A minibinder against a universal stress protein from Rhodobacterales

The target, a universal stress protein: MLTYKKILVPIDLHEGADCATLIDTAVSLARFCGAALAFMNAVDIDLDSPMLQSYDSVRNDFVKSARGLLRDVVDRHMPDDMSAEFLVLNGRSYSKVLEAAREVEADLIIVMAHKPGMKEFLLGMTAARVVRHAECSVLVVRD

The starting binder, 64 residues long: MRWRVDVTGPNGRLEVFLRPRNPEETLLPIFSPDGKVVVKIELKPDGSLEVVVFSDDVEITVRR

Predicted complex (target, then binder):
């Protein structure tokens, strides 16, 4: 019996974020189910700023940098015998999580409940919106 | 069918919001830090939810 085939894991790349538990949870499930992993980050930056001379070139540089950081963060916790897809999308966090889930055909999304420092009983806006709107199962990890 | 399963253990809490696209997506194993399966969540073909607990230090709450 196969439970899941494709697991999407949004990763918070903000300073001070700790994603070890999130990644370990995703790896354990993917290994048990034989599921493929996709890690993603949504970059919500205002690229329409007047300070930007070439929007496409600047956007592409930000995306490449975010993908490199995403891979570096995930690789610290990934077993050597596993691989994953890495996606970076520009836009509102929850909206891009849902878009990525459709794109990779995820049947499970694993998200952190909140950012570090939030009250433990709260559910962050991204996680809450993903739980509300996802068309597949959602696993919320609370530290 | 939508189910919520809250799993609380010594190392944290997981909230599972089940929206399986088909019955084949219904088994979710939950692990302890040492890699042992401590909870299995299975959606049966008749739509009922089965939760099996293998550990004394885990609390489960199930909601629709």
């Amino acid at each position: 019996m196969l439970t899941y085939k494709k697991i999407l894991v949004p990763i918070d790349l903000h300073e001070g974020a700790d994603c070890a538990t999130l990644i370990d949870t995703a790896v354990s499930l993917a290994r048990f189910c034989g599921a493929a992993l996709a890690f993603m980050n949504a970059v919500d930056i205002d690229l329409d700023s007047p300070m930007l001379q070439s929007y496409d070139s600047v956007r592409n540089d930000f995306v490449k940098s975010a993908r490199g950081l995403l891979r570096d963060v995930v690789d610290r916790h990934m077993p050597d015998d596993m691989s994953a897809e890495f996606l970076v999308l520009n836009g509102r966090s929850y909206s891009k999580v849902l878009e990525a889930a459709r794109e990779v055909e995820a049947d499970l999304i694993i998200v952190m409940a909140h950012k570090p420092g939030m009250k433990e009983f709260l559910l962050g806006m991204t996680a809450a919106r993903v739980v509300r709107h996802a068309e597949c199962s959602v696993l919320v990890v609370r530290d | 069918m939508r189910w919520r399963v809250d799993v609380t253990g010594p190392n944290g809490r997981l909230e599972v919001f089940l929206r399986p696209r088909n019955p084949e997506e219904t088994l979710l194993p939950i692990f302890s830090p040492d890699g042992k399966v401590v909870v299995k969540i299975e959606l049966k073909p008749d739509g009922s939810l089965e939760v099996v607990v293998f550990s004394d230090d885990v609390e489960i709450t199930v909601r629709r």

The site had two adjoining parts. A target strand running from Ser137 to Val141 offered backbone hydrogen bonds to the binder's second strand, with the target's Arg142 just beyond its end. Nearby, the binder's third strand covered a largely nonpolar surface formed by the target's first few residues and a helix bearing Ser28, Leu29 and Phe32.

All structures and effects on binding were computed, not measured. Each mutant was compared with its parent, the best design up to that point. Below, residues belong to the binder unless assigned to the target.

1. All told, the Glu24Leu and Phe31Gln mutant was predicted to bind the target more weakly. Glu24, in a loop, had only grazed the target, whereas Phe31 had rested against Ser28, Leu29 and Phe32 of the target helix. A polar amide probably suited that surface poorly, but the mutant could not be placed reliably, and neither swap was tested alone.

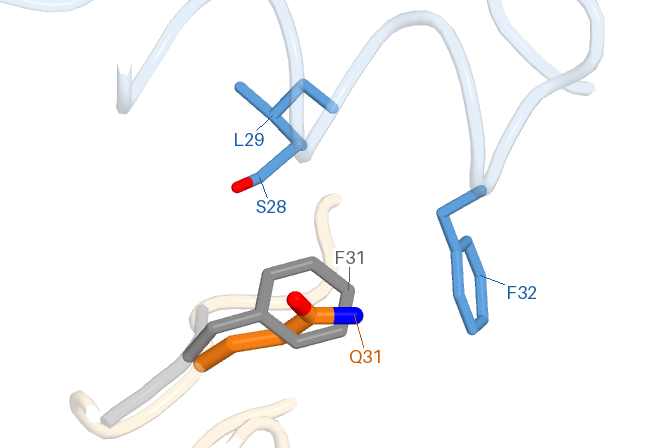
Phe31Gln, with the old side chain in gray, the new one in orange and target Ser28, Leu29 and Phe32 in blue. These views use one predicted model apiece and draw its polar contacts as dashes; only those that persist from model to model count as bonds in the text.

2. For Glu15Pro with Phe17Met, the modelled interface bound far worse. Glu15 had made a backbone hydrogen bond with target Val140 and a salt bridge with target Arg142, while Phe17 had covered target Val131 and Val140. No dependable pose emerged. Proline lacks an amide hydrogen and fits strands badly, so disrupted pairing was a likely cause, though loss of the ring may have contributed.

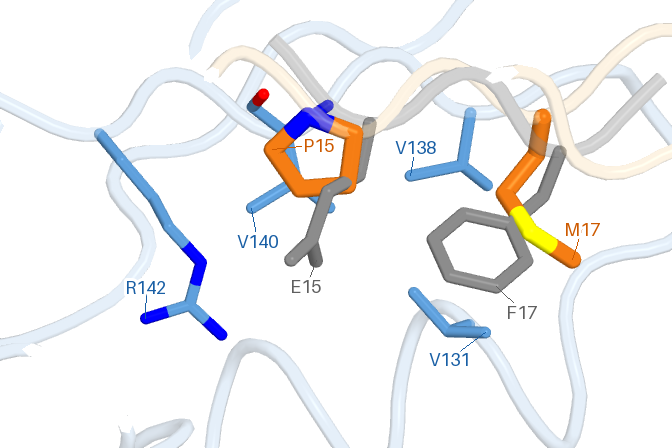
Glu15Pro and Phe17Met laid onto the parent's pose, beside target Val131, Val138, Val140 and Arg142.

3. In a word, the prediction for Gly12Lys with Phe17Val was worse. Val17 kept the backbone bond to target Val138 and still touched target Val131, but no longer reached target Val140. Glu15 also stopped packing against target Arg142. Lys12 gained a hydrogen bond to target Thr25, which apparently did not make up for the thinner packing.

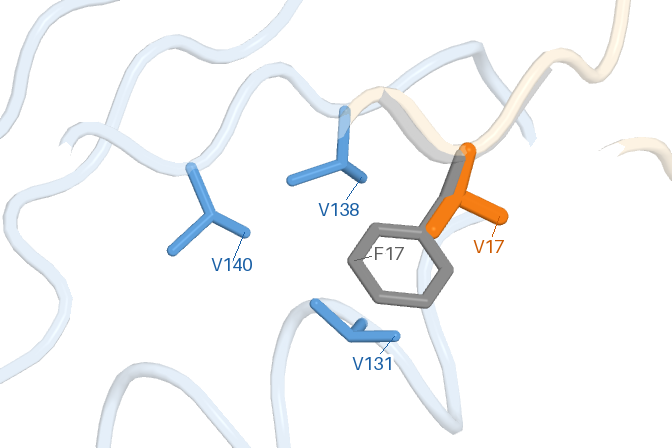
Phe17Val beside target Val131, Val138 and Val140.

4. Taken together, Pro20Phe, Glu25Asp, Val37Ala and Glu42Ser were predicted to weaken binding greatly. Glu25 had sat near the like charge of target Asp107, and the other three had scarcely met the target. Those contacts did not explain so large a loss, and the mutant's position on the target was uncertain.

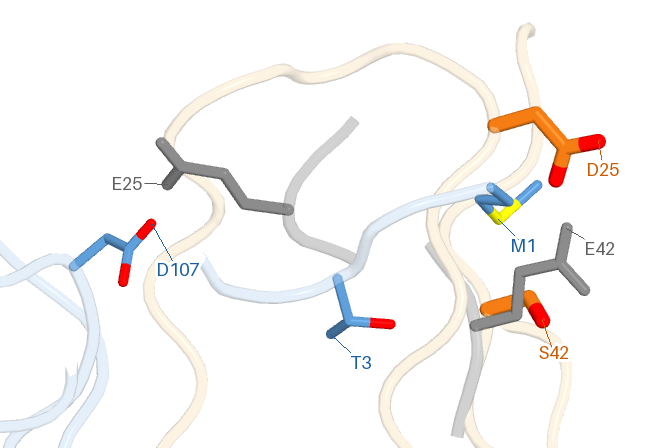
Glu25Asp and Glu42Ser laid onto the parent's pose, near target Met1, Thr3 and Asp107.

5. With Arg13Asn, Leu14Asn, Glu15Ala and Glu24Tyr, the computed interface was far worse. Three consecutive swaps fell in the pairing strand, where Leu14 had lain against target Leu139 and Val141 and its two neighbours had engaged target Arg142. Removing a nonpolar contact and a salt bridge together may explain why no convincing complex formed.

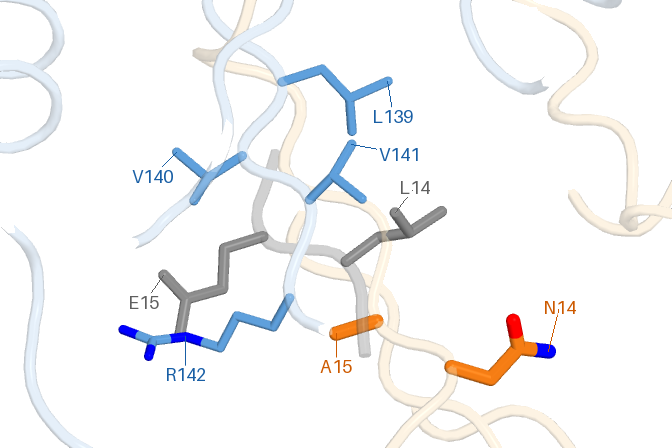
Leu14Asn and Glu15Ala superimposed on the parent's pose, with target Leu139 through Arg142.

6. The predicted verdict on Arg13Met, Leu14Lys, Glu15Ala and Arg21Gln was far worse. The salt bridge from position 15 was again forfeited, and a charged side chain replaced the leucine facing target Leu139 and Val141. Arg21 had bonded to the backbone of target Ala106. With four swaps and no trustworthy pose, the loss could not be apportioned.

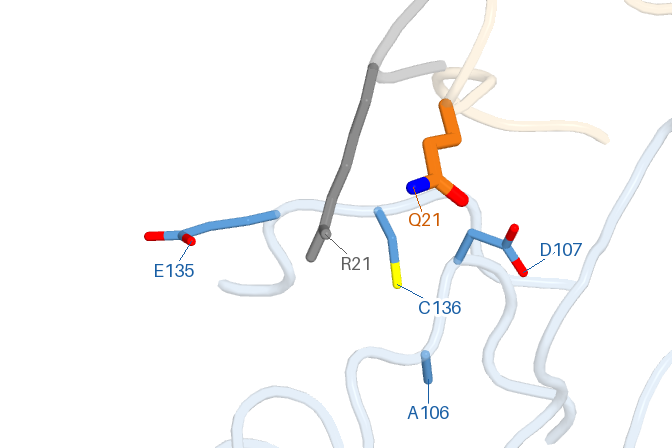
Arg21Gln laid onto the parent's pose, near target Ala106, Asp107, Glu135 and Cys136.

7. All told, the Phe17Ile, Leu28Phe, Phe31Ile and Glu42Ile mutant was predicted to bind far more strongly, and it became the parent. Leu28 had touched target Tyr4 and Leu29; the larger Phe28 also reached target Leu108 and Leu139, spanning the two parts of the site. Ile42 settled against target Met1, and Ile31 kept the helix contacts. Ile17 packed against target Val138 in place of Val140.

Elsewhere, Arg2 and Arg19 gained hydrogen bonds to the target backbone while Arg21 lost one. Broader nonpolar burial at positions 28 and 42 was a plausible source of the gain, although no swap was isolated.

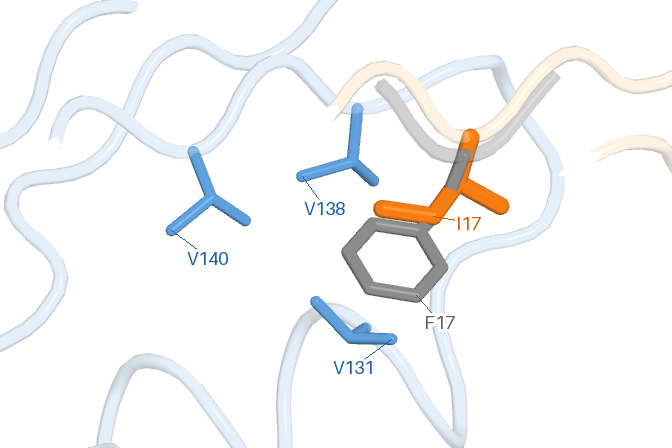
Phe17Ile beside target Val131, Val138 and Val140.

8. For Leu18Phe with Ile42Phe, the modelled interface bound far worse than that of the new parent. Leu18 had only brushed target Tyr4 and Ser137, and Ile42 had leaned on target Met1. The rings may have been too bulky for the interface or for the binder's own fold, but there was no reliable structure to confirm this.

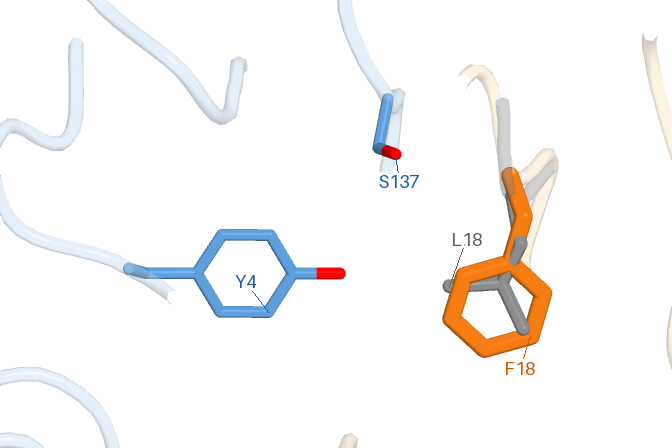
Leu18Phe near target Tyr4 and Ser137.

9. In short, the prediction for Arg4Thr, Arg19Tyr, Arg21Asp and Leu27Pro was far worse. Arg19 had donated hydrogen bonds to the backbone of target Val131, Ala134 and Cys136, a network that tyrosine could hardly reproduce. Asp21 reversed the charge that had paired with target Asp107, and proline entered a strand where Leu27 had shared a backbone bond with target Leu2. Any of these could have left the mutant without a settled pose.

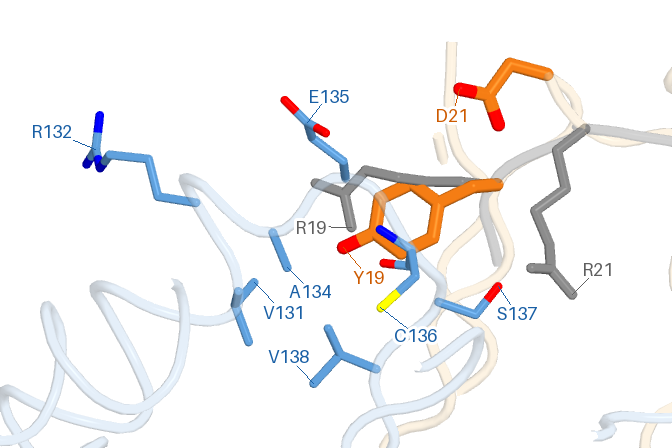
Arg19Tyr and Arg21Asp laid onto the parent's pose, with target residues including Val131, Ala134 and Cys136.

10. Overall, the Arg19Lys, Arg21Tyr, Leu27Ile and Ile42Met mutant was expected to bind far more weakly. Lys19 preserved some of arginine's hydrogen bonds but lost the one to target Cys136, and Tyr21 gave up the salt bridge with target Asp107. Ile27 no longer touched target Thr3 or Phe32, and Met42 made no lasting contact. Although three swaps looked conservative, their losses seemed to accumulate with that at position 21.

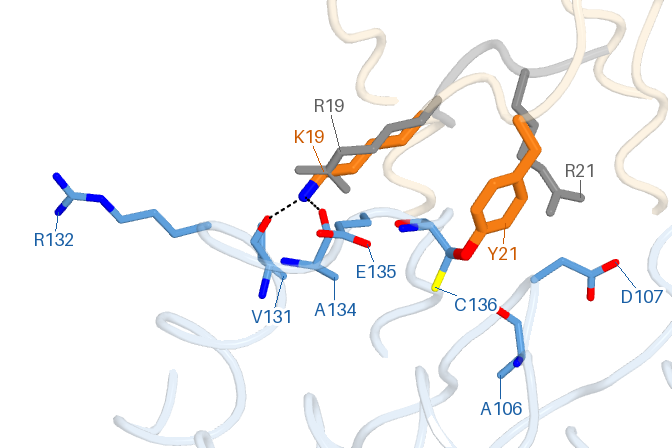
Arg19Lys and Arg21Tyr among target residues including Asp107, Val131, Ala134 and Cys136.

11. For Arg13Val with Val37Gln, the computed interface bound far worse. The local contacts offered little explanation: Val13 still held target Arg142, now without a like charge, and Gln37 still met target Phe32. Farther away, Leu14 and Phe28 both lost target Leu139, and Thr26 lost target Tyr4. This suggested a shift in seating whose cost outweighed the hydrogen bonds gained elsewhere.

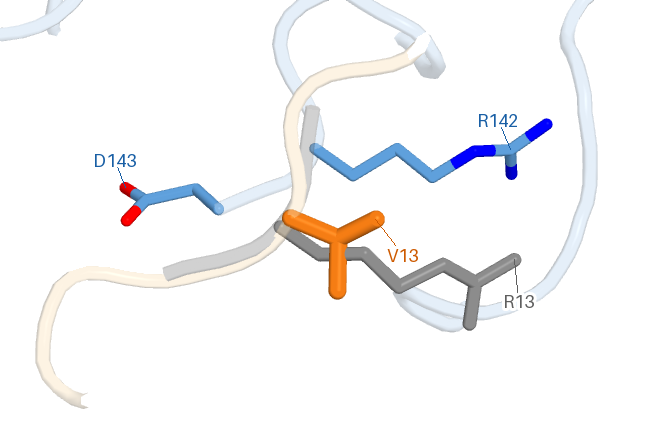
Arg13Val beside target Arg142 and Asp143.

12. Put briefly, Leu18Ile with Ile42Asn was far worse in the prediction. Asparagine put a polar group where isoleucine had met target Met1, and Ile18 altered the branching of a side chain that hardly contacted the target. No credible pose resulted. As in mutant 8, the two positions changed together, so either could have been responsible.

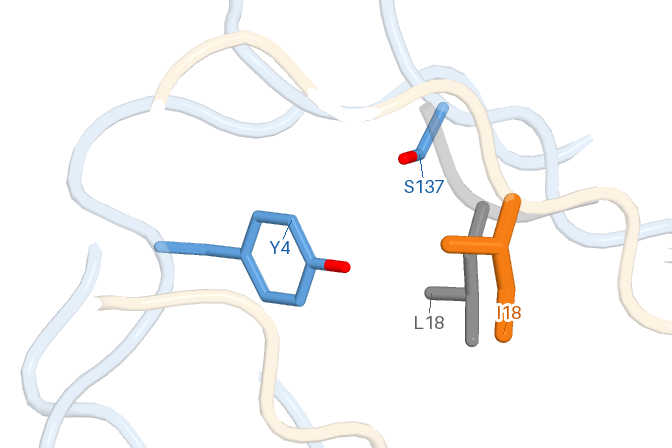
Leu18Ile near target Tyr4 and Ser137.

13. All told, the Glu15Asp and Ile17Phe mutant was predicted to bind more strongly, and both swaps were carried forward. Asp15 kept the salt bridge with target Arg142 and also packed against it. The restored Phe17 reached target Val140 as well as Val131 and Val138, hinting that mutant 7 had not owed its gain to Ile17. Arg13 acquired a salt bridge with target Glu120. Together these gains appeared to outweigh the loss of some Arg19 hydrogen bonds and the approach of Arg4 to the like charge of target Arg142.

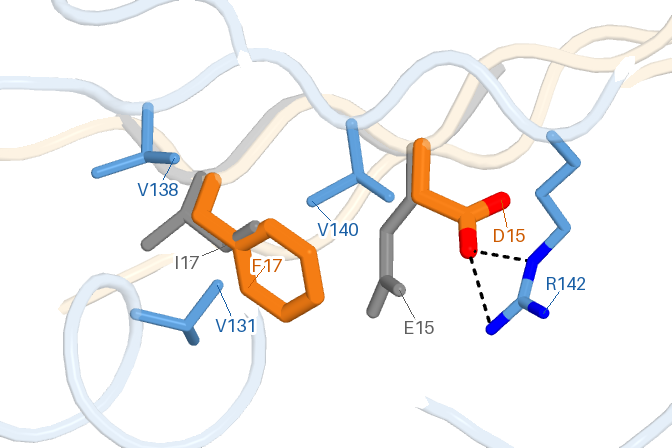
Ile17Phe and Glu15Asp beside target Val131, Val138, Val140 and Arg142.

14. With Arg4Leu, Asn11Gly, Phe17Tyr and Glu24Leu, the modelled interface bound worse. Tyr17 and Leu24 kept their predecessors' contacts, and neither Leu4 nor Gly11 engaged the target steadily, so the contacts left the result unexplained. A hydroxyl among the target's valines, or a loop loosened by glycine, might have carried a cost.

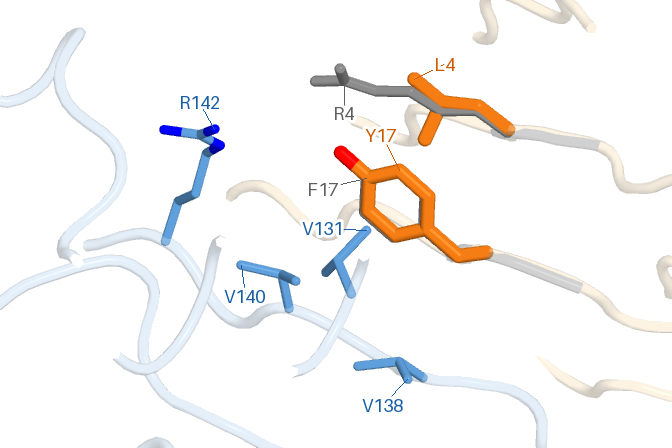
Phe17Tyr and Arg4Leu with target Val131, Val138, Val140 and Arg142.

15. In a word, the prediction for Asp15Ser with Ile31Phe was worse. Ser15 retained the backbone bond to target Val140 but lost both the salt bridge and the packing with target Arg142. Arg13 also parted from target Glu120, and Leu27 from target Thr3. Phe31 added a contact with target Leu29, so the missing charge pairs seemed the likelier cause.

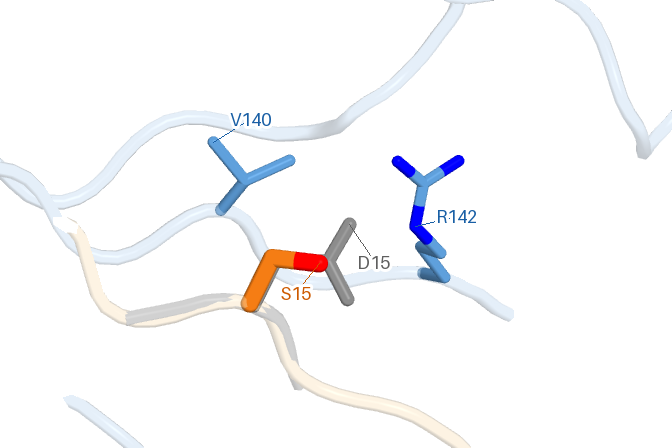
Asp15Ser beside target Val140 and Arg142.

16. Taken together, Arg13Tyr, Arg19Met, Phe28Met and Ile31Gln were predicted to weaken binding greatly. The swaps removed the charge facing target Glu120, the side-chain donor to target Ala134 and the ring spanning target Tyr4, Leu29, Leu108 and Leu139. They also offered the target helix a polar amide. Both parts of the site probably suffered, and the binder could not be positioned with confidence.

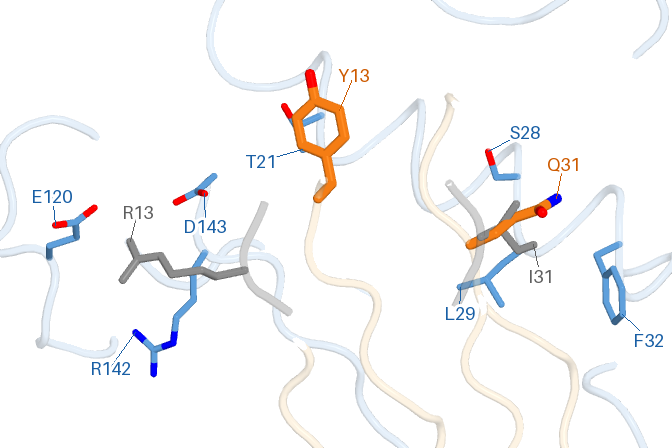
Arg13Tyr and Ile31Gln laid onto the parent's pose, with target residues including Ser28, Phe32, Glu120 and Arg142.

17. For Phe17Ser with Glu25Leu, the computed interface bound far worse. Glu25 had touched target Met1 and shared a backbone bond with target Leu2, while Phe17 had covered the target's valine cluster. Serine was presumably too small and polar for that task, though the second swap and the lack of a firm pose left this open.

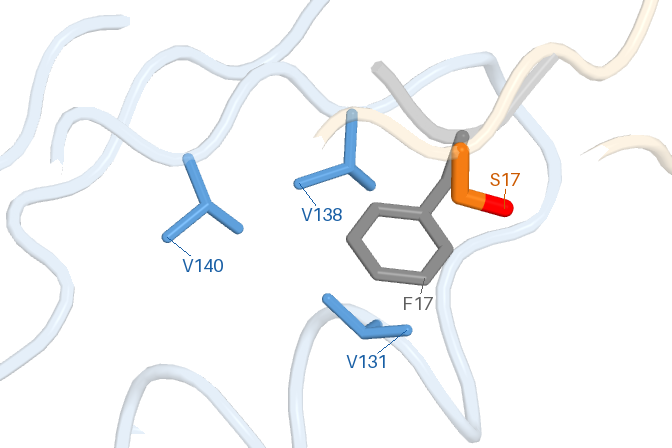
Phe17Ser superimposed on the parent's pose, beside target Val131, Val138 and Val140.

The best design was mutant 13, whose interface was modelled with confidence and predicted to be far better than the starting one. It carried Glu15Asp, Leu28Phe, Phe31Ile and Glu42Ile, with position 17 returned to phenylalanine.

Its sequence: MRWRVDVTGPNGRLDVFLRPRNPEETLFPIISPDGKVVVKIILKPDGSLEVVVFSDDVEITVRR

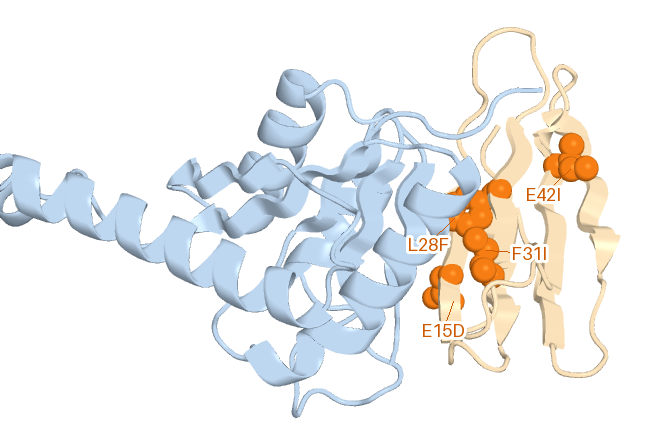
The final complex, with the target in pale blue, the binder in pale orange and side chains that differ from the start as orange spheres.

Against this target, the predictions favored a binder strand paired backbone to backbone with target Val138, Val140 and Arg142. Along it they favored a nonpolar Leu14 against target Leu139 and Val141, an acid at position 15 facing target Arg142, and phenylalanine at 17 over the valine cluster. Arginines served at the margins: Arg13 and Arg21 paired with target Glu120 and Asp107, and Arg19 bonded to the target backbone at Ala134.

On the adjoining surface they favored nonpolar side chains of matched size: Leu27 and Pro29 near target Phe32, an aromatic ring at 28 reaching target Leu108 and Leu139, and isoleucines at 31 and 42 against the target's helix and Met1. They disfavored mutants with proline swapped into the contacting strands, polar residues at 14, 31 or 42, a small or hydroxyl-bearing residue at 17, or the charge removed from 15 or 21. Because every mutant carried several swaps, these preferences were inferred from combinations, and the combination predicted to bind best joined intact strand pairing and complementary charges to broad nonpolar packing.